# Reading a Minibinder Interface on a Eubacteriales Transporter, Edit by Edit

## The starting design and how it sits

The target is a transporter from Eubacteriales, and the sequence used here may be only one domain of it.

Target sequence: MFFYNNQLPPGPPPSYIPKKSKGPELKAIDPGAIRFCRYKFTYIWLENGRSFWVWLIFVGRNSIAGYKWIRGRWRFWGTDIRNIDSFYC

The binder is a 70-residue minibinder built from three helices.

Starting binder sequence: SPEQEELYQHQFEFFVRYAQSLVKKKGINLTPEQLEKKFRAFLERLKRQGKNLDVDEFMELFIKELEKQQ

A model of the two together, with the target as the first chain:
């Protein structure tokens, strides 16, 4: 339907939590690198201290969107890219 | 289903806001309400055509269509 049926995650997210990157230079060297996480499970650390797995489907100029696994369900999620502290995929 | 409608509504709201931001940056002369109406019409047209586009393709075509109308 409205592009979400072809873009749902293939299954639940990984059960582990990755180590947070300690290299802020990664953002400085390649600030748009999150676009390569599209259609991958991606662990997000927000500037507000929250962190979680998502399945990314969209990386725009000022925002990202995808699905977050919550209590056995995929829930649509999106945020302003300025809210992202770091990511792992 | 109610779950599918809720997911659809959240997606719709998110991408309409994103399109409103793009339209503003590009200087396209539309109110937010006019933009939302055009967004719905374009989406419904693609649904009637049986087209299933990814988000990037949808946004690119929609913005190009708005630019043609300027």

All structures and binding outcomes below come from structure prediction; none has been measured in the laboratory.

In the starting model, helix 1 does most of the work. Its Phe14 lies against the target's Phe58, Ala65, Phe76 and Gly78, and its Phe15 reaches target Phe3, Phe58 and Phe76. Between target strands, Tyr18 touches Phe58, Gly60 and Asn62, and its side chain hydrogen-bonds to the backbone of Arg61. Nearer the start of the helix, Gln11 hydrogen-bonds to target Tyr67, and Glu3 forms a salt bridge with target Arg73.

The other two helices hold the target's flexible start. Helix 2 offers Phe39 and Leu43 to target Phe2, while helix 3 places Val55 against target Phe3 and Phe58 and pairs Asp56 with target Arg38. The surface to be matched is therefore largely aromatic, with arginines around it.

## Leucine in place of Phe14, tryptophan in place of Tyr18

This double mutant carries both replacements in helix 1. It ranks worse than the starting design, which remains the best design so far. Phe14 had filled a pocket lined by target Phe58, Ala65, Phe76 and Gly78, and Tyr18 had held the Arg61 backbone. In the mutant, neither new side chain is placed with confidence. Leucine is smaller than phenylalanine and not aromatic, which may weaken the fit, but the pair cannot show which replacement matters more.

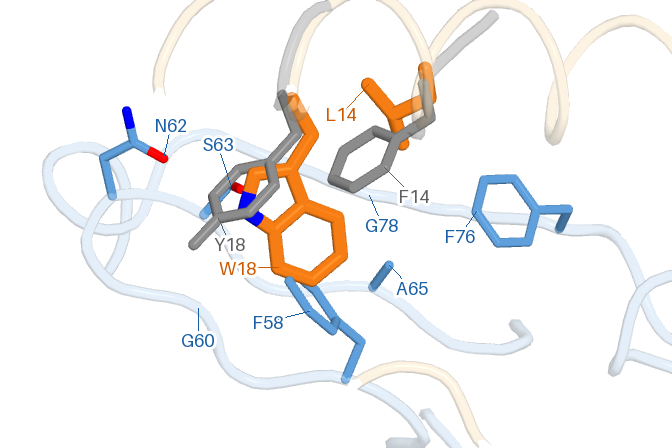
Leucine at position 14 and tryptophan at position 18 (orange) laid onto the starting design's pose, with the old side chains in gray and target Phe58, Gly60, Asn62, Ser63, Ala65, Phe76 and Gly78 in blue. Dashes in these pictures mark polar contacts in a single prediction; the text counts only contacts that most of the models share.

## Glutamate in place of Leu22

Here a single residue near the end of helix 1 changes from greasy to acidic. The mutant ranks far better, and its glutamate is carried forward in the new best design. Leu22 had no lasting contact with the target; Glu22 forms a salt bridge with target Arg61. Opposite charges attract, so this pairing probably contributes to the improved predicted binding. Helix 3 also gains contacts, including Met59 against target Phe58.

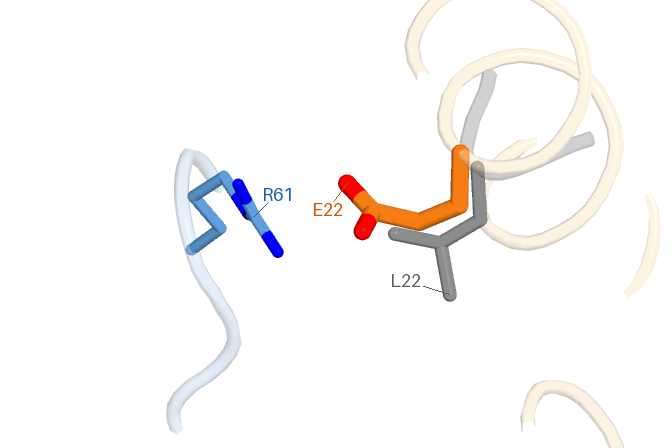
Glutamate in place of Leu22, beside target Arg61.

## Phenylalanine in place of Gln11

This replacement puts an aromatic ring at a polar position in helix 1. Predicted binding is greatly reduced, so Gln11 stays. Gln11 had touched target Phe2 and Phe76 while hydrogen-bonding to Tyr67. The model gives Phe11 no dependable position. Phenylalanine cannot make that side-chain hydrogen bond, which may be part of the problem, though the contacts alone do not account for so large a drop.

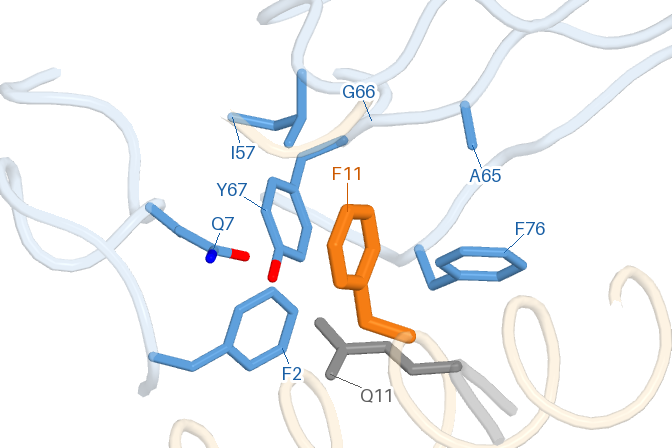
Phenylalanine in place of Gln11, with target Phe2, Gln7, Ile57, Ala65, Gly66, Tyr67 and Phe76.

## Tryptophan in place of Tyr18

Tryptophan now replaces Tyr18 alone. The mutant ranks far worse, and the best design so far is unchanged. Tyr18 had touched target Phe58 and Gly60 and hydrogen-bonded to the Arg61 backbone; Trp18 keeps only the Phe58 contact. New contacts from binder Leu53 to target Gln7 and from Asp54 to target Tyr39 do not rescue the ranking. The likely lesson is that an aromatic ring alone does not replace tyrosine's combination of ring and hydroxyl.

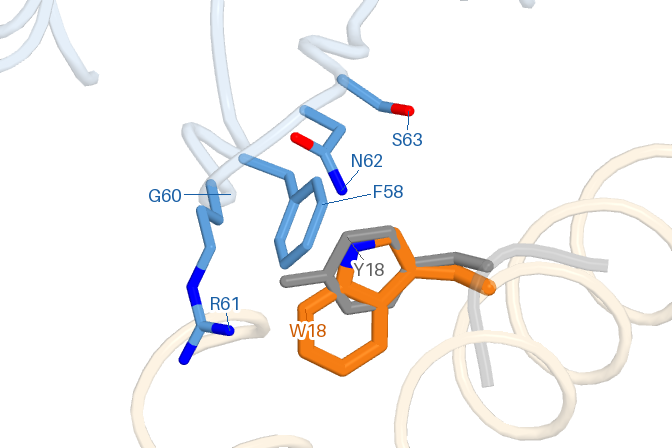
Tryptophan in place of Tyr18, with target Phe58, Gly60, Arg61, Asn62 and Ser63.

## Leucine in place of Tyr18

The same position now receives a smaller, aliphatic side chain. This mutant also ranks far worse, and Tyr18 is retained. The contacts with target Phe58 and Gly60 and the hydrogen bond to the Arg61 backbone give way to a leucine with no reliable placement. Leucine has neither an aromatic ring nor a hydroxyl, so it probably cannot stand in for either part of tyrosine's role.

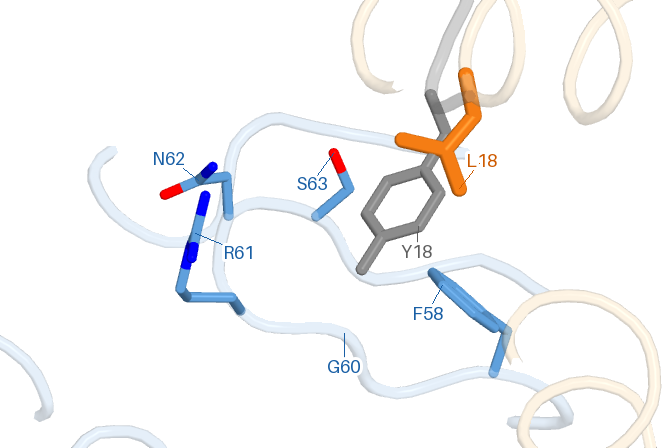
Leucine in place of Tyr18, with target Phe58, Gly60, Arg61, Asn62 and Ser63.

## Methionine in place of Val55, glutamine in place of Asp56

Two neighbours at the start of helix 3 change together. The mutant ranks better, and both replacements enter the new best design. Met55 keeps Val55's contacts with target Phe3, Ile57 and Phe58, and its backbone adds a hydrogen bond to Gln7. Gln56 gives up the salt bridge with target Arg38, yet still touches that arginine and still hydrogen-bonds to the Val59 backbone, while adding contact with Phe58 and Val59. A neutral polar side chain may suit this mixed spot, but the gain belongs to the pair.

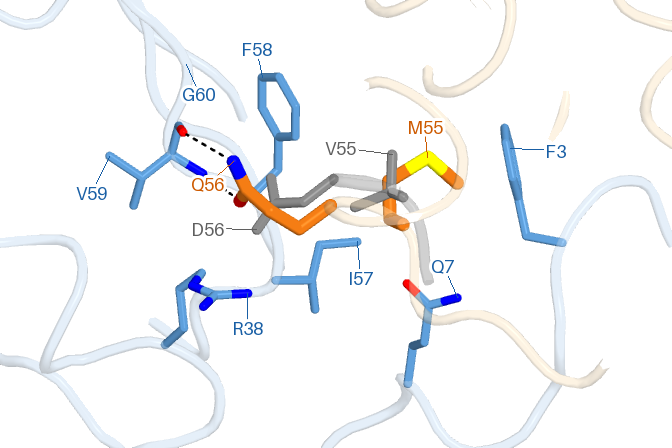
Methionine in place of Val55 and glutamine in place of Asp56, with target Phe3, Gln7, Arg38, Ile57, Phe58, Val59 and Gly60.

## Phenylalanine in place of Tyr18, valine in place of Met55

This mutant removes tyrosine's hydroxyl and returns position 55 to valine. It ranks worse, so neither replacement is kept. Phe18 still covers target Phe58 and Gly60 but loses the hydrogen bond to the Arg61 backbone. Val55 keeps its three hydrophobic neighbours, while the backbone hydrogen bond to target Gln7 disappears. Losing these two polar contacts may explain the reduced predicted binding, though their shares cannot be separated.

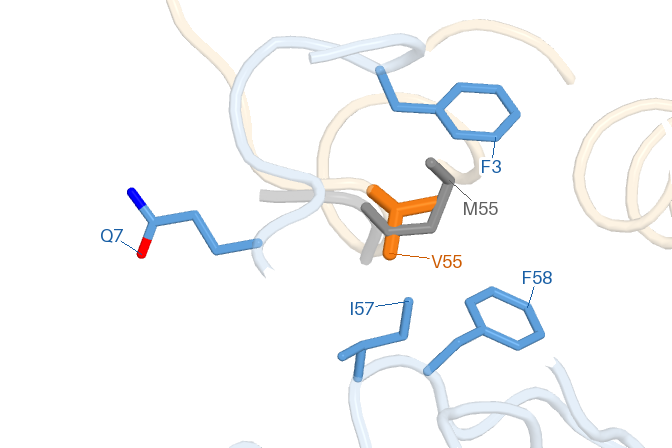
Valine in place of Met55, with target Phe3, Gln7, Ile57 and Phe58.

## Threonine in place of Gln11, glutamate in place of Gln56

One replacement shortens a polar side chain in helix 1; the other adds a negative charge in helix 3. Together they rank far worse, and both glutamines remain. Glu56 gains salt bridges with target Arg35 and Arg38, and Thr11 still hydrogen-bonds to Tyr67. Elsewhere, however, Phe14 loses Gly78, Phe15 loses Phe76 and Tyr18 loses Gly60. This weaker helix 1 packing may outweigh the added charge pairing, but which replacement causes it is unresolved.

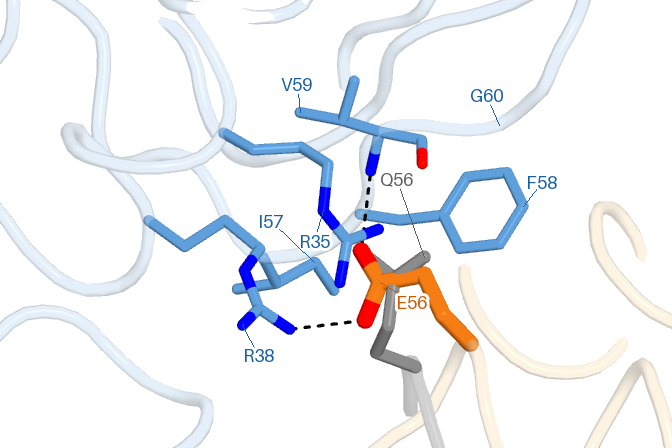
Glutamate in place of Gln56, with target Arg35, Arg38, Ile57, Phe58, Val59 and Gly60.

## Tryptophan in place of Tyr18, valine in place of Leu53

Tryptophan returns to position 18, this time with a smaller residue in the loop before helix 3. The mutant ranks worse, leaving the best design so far in place. Trp18 touches both target Phe58 and Gly60 but again lacks the hydrogen bond to the Arg61 backbone, a plausible reason for the decline. Val53 has only a marginal contact with target Tyr4, where Leu53 had a firmer one. Its own effect is hidden by the change at 18.

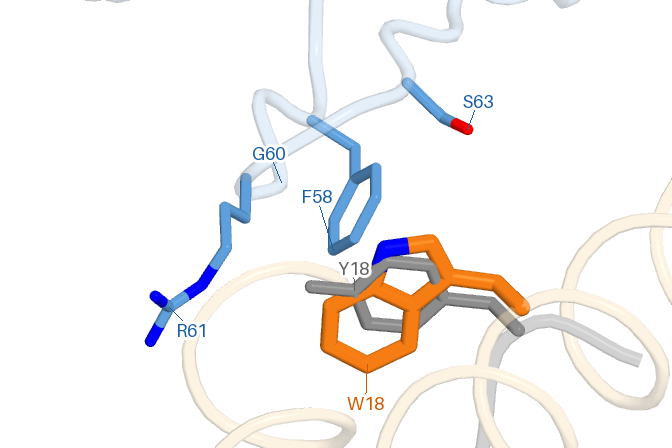
Tryptophan in place of Tyr18, with target Phe58, Gly60, Arg61 and Ser63.

## Threonine in place of Gln11, alanine in place of Lys51

Threonine is tried again at position 11, now alongside a loop replacement. Predicted binding is reduced, and neither change is adopted. Thr11 still touches target Tyr67 and Phe76 but loses the hydrogen bond to Tyr67, perhaps because its side chain is shorter. At position 51, the backbone hydrogen bond to target Tyr4 is lost. Tyr8 and Phe39 also lose contacts with target Phe2 and Phe3, so the cause remains shared.

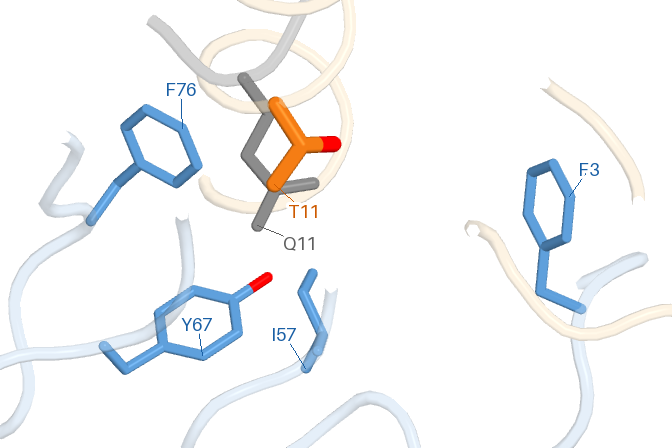
Threonine in place of Gln11, with target Phe3, Ile57, Tyr67 and Phe76.

## Leucine in place of Phe14

This mutant tests the Phe14 replacement alone. It ranks far worse, and phenylalanine stays. Phe14 had been surrounded by target Phe58, Ser63, Ala65, Phe76 and Gly78; Leu14 is not confidently placed among them. Leucine is hydrophobic too, so greasiness by itself is apparently not enough. The size and aromatic character of phenylalanine probably matter here.

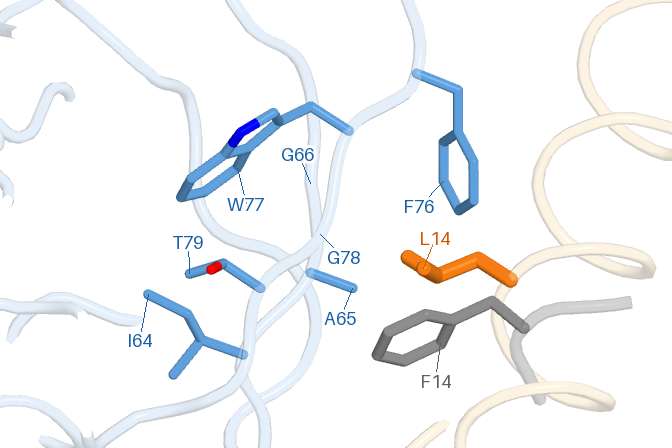
Leucine in place of Phe14, with target Ile64, Ala65, Gly66, Phe76, Trp77, Gly78 and Thr79.

## Leucine in place of Glu22

This replacement restores the original residue at position 22 within the improved design. The mutant ranks worse, so Glu22 is kept. The salt bridge with target Arg61 vanishes, and Leu22 finds no stable partner, although Tyr18 gains contact with target Ser63. An uncharged leucine cannot pair with arginine, which likely explains the loss. The result agrees with the opposite replacement tried earlier.

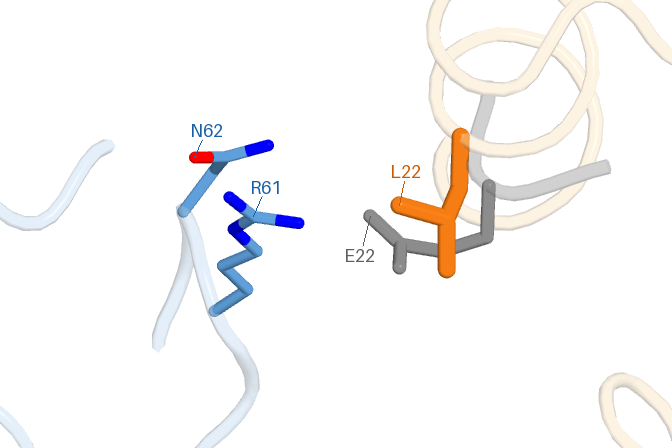
Leucine in place of Glu22, with target Arg61 and Asn62.

## Isoleucine in place of Arg40

A charged residue in helix 2 becomes hydrophobic. Predicted binding is essentially unchanged, and the best design so far keeps Arg40. Neither side chain has a lasting target contact, which fits the flat result. Met55 loses its contact with target Phe58, apparently at little cost.

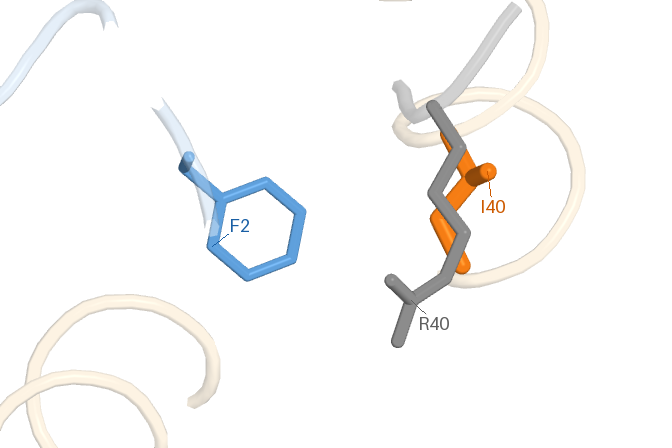
Isoleucine in place of Arg40, near target Phe2.

## Alanine in place of His10, valine in place of Leu53

This mutant trims one side chain in helix 1 and another in the loop before helix 3. It ranks better, and both replacements pass into the new best design. Ala10 rests against target Phe76, which His10 had only grazed. Val53 still touches target Tyr4, and its backbone now hydrogen-bonds to that residue. Smaller side chains may allow a closer fit at these places, but the improvement cannot be assigned to either one alone.

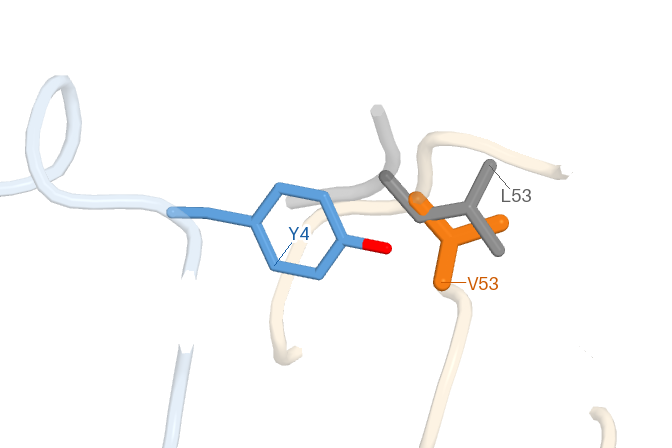
Valine in place of Leu53, beside target Tyr4.

## Phenylalanine in place of Gln11, aspartate in place of Glu60

Phenylalanine is tested again at position 11, with a shorter acid in helix 3. The mutant ranks about the same, so the best design so far stands. Phe11 loses the hydrogen bond to target Tyr67 but contacts Phe3, Tyr4 and Phe76. Those aromatic contacts may offset the lost polar one in this altered setting. Position 60 has no steady target contact before or after.

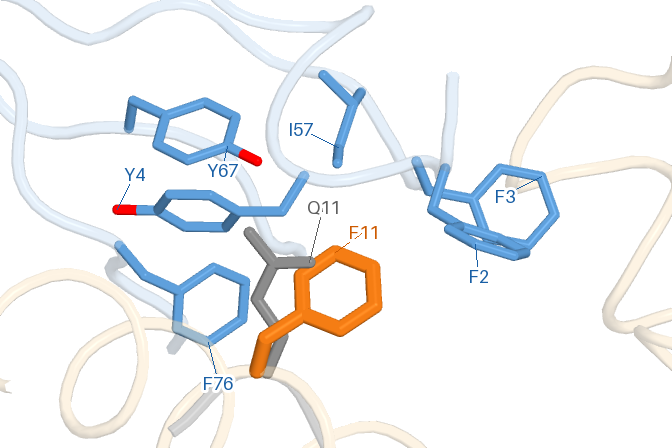
Phenylalanine in place of Gln11, with target Phe2, Phe3, Tyr4, Ile57, Tyr67 and Phe76.

## Methionine in place of Phe14, leucine in place of Asn52

A flexible side chain enters the Phe14 pocket while the loop exchanges a polar residue for a greasy one. This mutant ranks far worse, and neither replacement is retained. Phe14 had contacted target Phe58, Ala65, Phe76 and Gly78, and Asn52 had touched Tyr4; both new residues lack confident positions. Methionine's lack of an aromatic ring may hurt at 14, but the contribution of position 52 is not isolated.

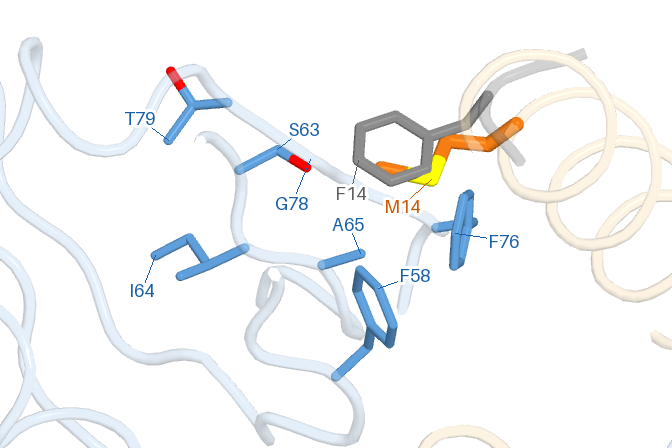
Methionine in place of Phe14, with target Phe58, Ser63, Ile64, Ala65, Phe76, Gly78 and Thr79.

## The design that comes out ahead

The best design overall is the one carrying alanine at 10, glutamate at 22, valine at 53, methionine at 55 and glutamine at 56. It ranks far better than the starting design, and its interface is predicted with confidence.

Best binder sequence: SPEQEELYQAQFEFFVRYAQSEVKKKGINLTPEQLEKKFRAFLERLKRQGKNVDMQEFMELFIKELEKQQ

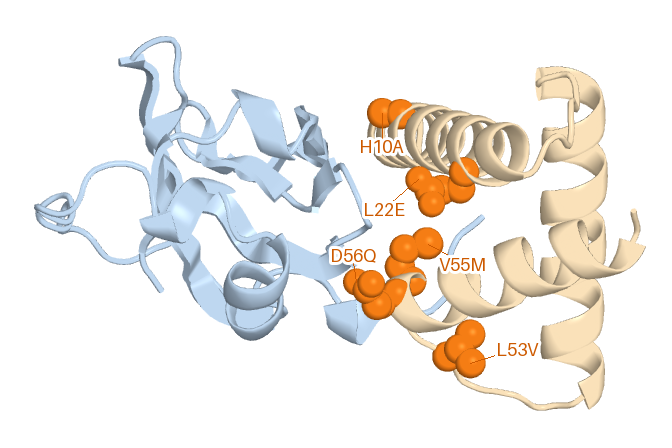
The whole complex, with the target in pale blue, the binder in pale orange and the side chains that differ from the starting design as orange spheres.

## What this target wants from a binder

The predictions favor a first helix that keeps its aromatic anchors. Position 14 calls for phenylalanine against target Phe58, Ala65, Phe76 and Gly78: leucine alone ranks far worse, and the paired tests with leucine or methionine also decline. Position 18 calls for tyrosine, whose ring meets Phe58 and Gly60 while its side chain hydrogen-bonds to the Arg61 backbone. Tryptophan and leucine each fail to match it alone, and phenylalanine does no better in its one paired test.

Position 22 favors an acid facing target Arg61, supported by single replacements in both directions. More negative charge is not a general recipe, however: glutamate at 56 gains arginine partners in a mutant that ranks far worse, though threonine at 11 shares that result.

Gln11 remains the safer choice beside Tyr67 and Phe76. Phenylalanine there is costly in one setting and neutral in another, where a second change accompanies it, so its effect may depend on the surroundings.

Methionine at 55 with glutamine at 56, and alanine at 10 with valine at 53, are favored as pairs; their separate contributions remain open. Around target Tyr4, the predictions offer no support for alanine at 51 or leucine at 52, but neither was tested alone. Position 40, which lacks a steady target contact, appears to tolerate isoleucine without gaining from it.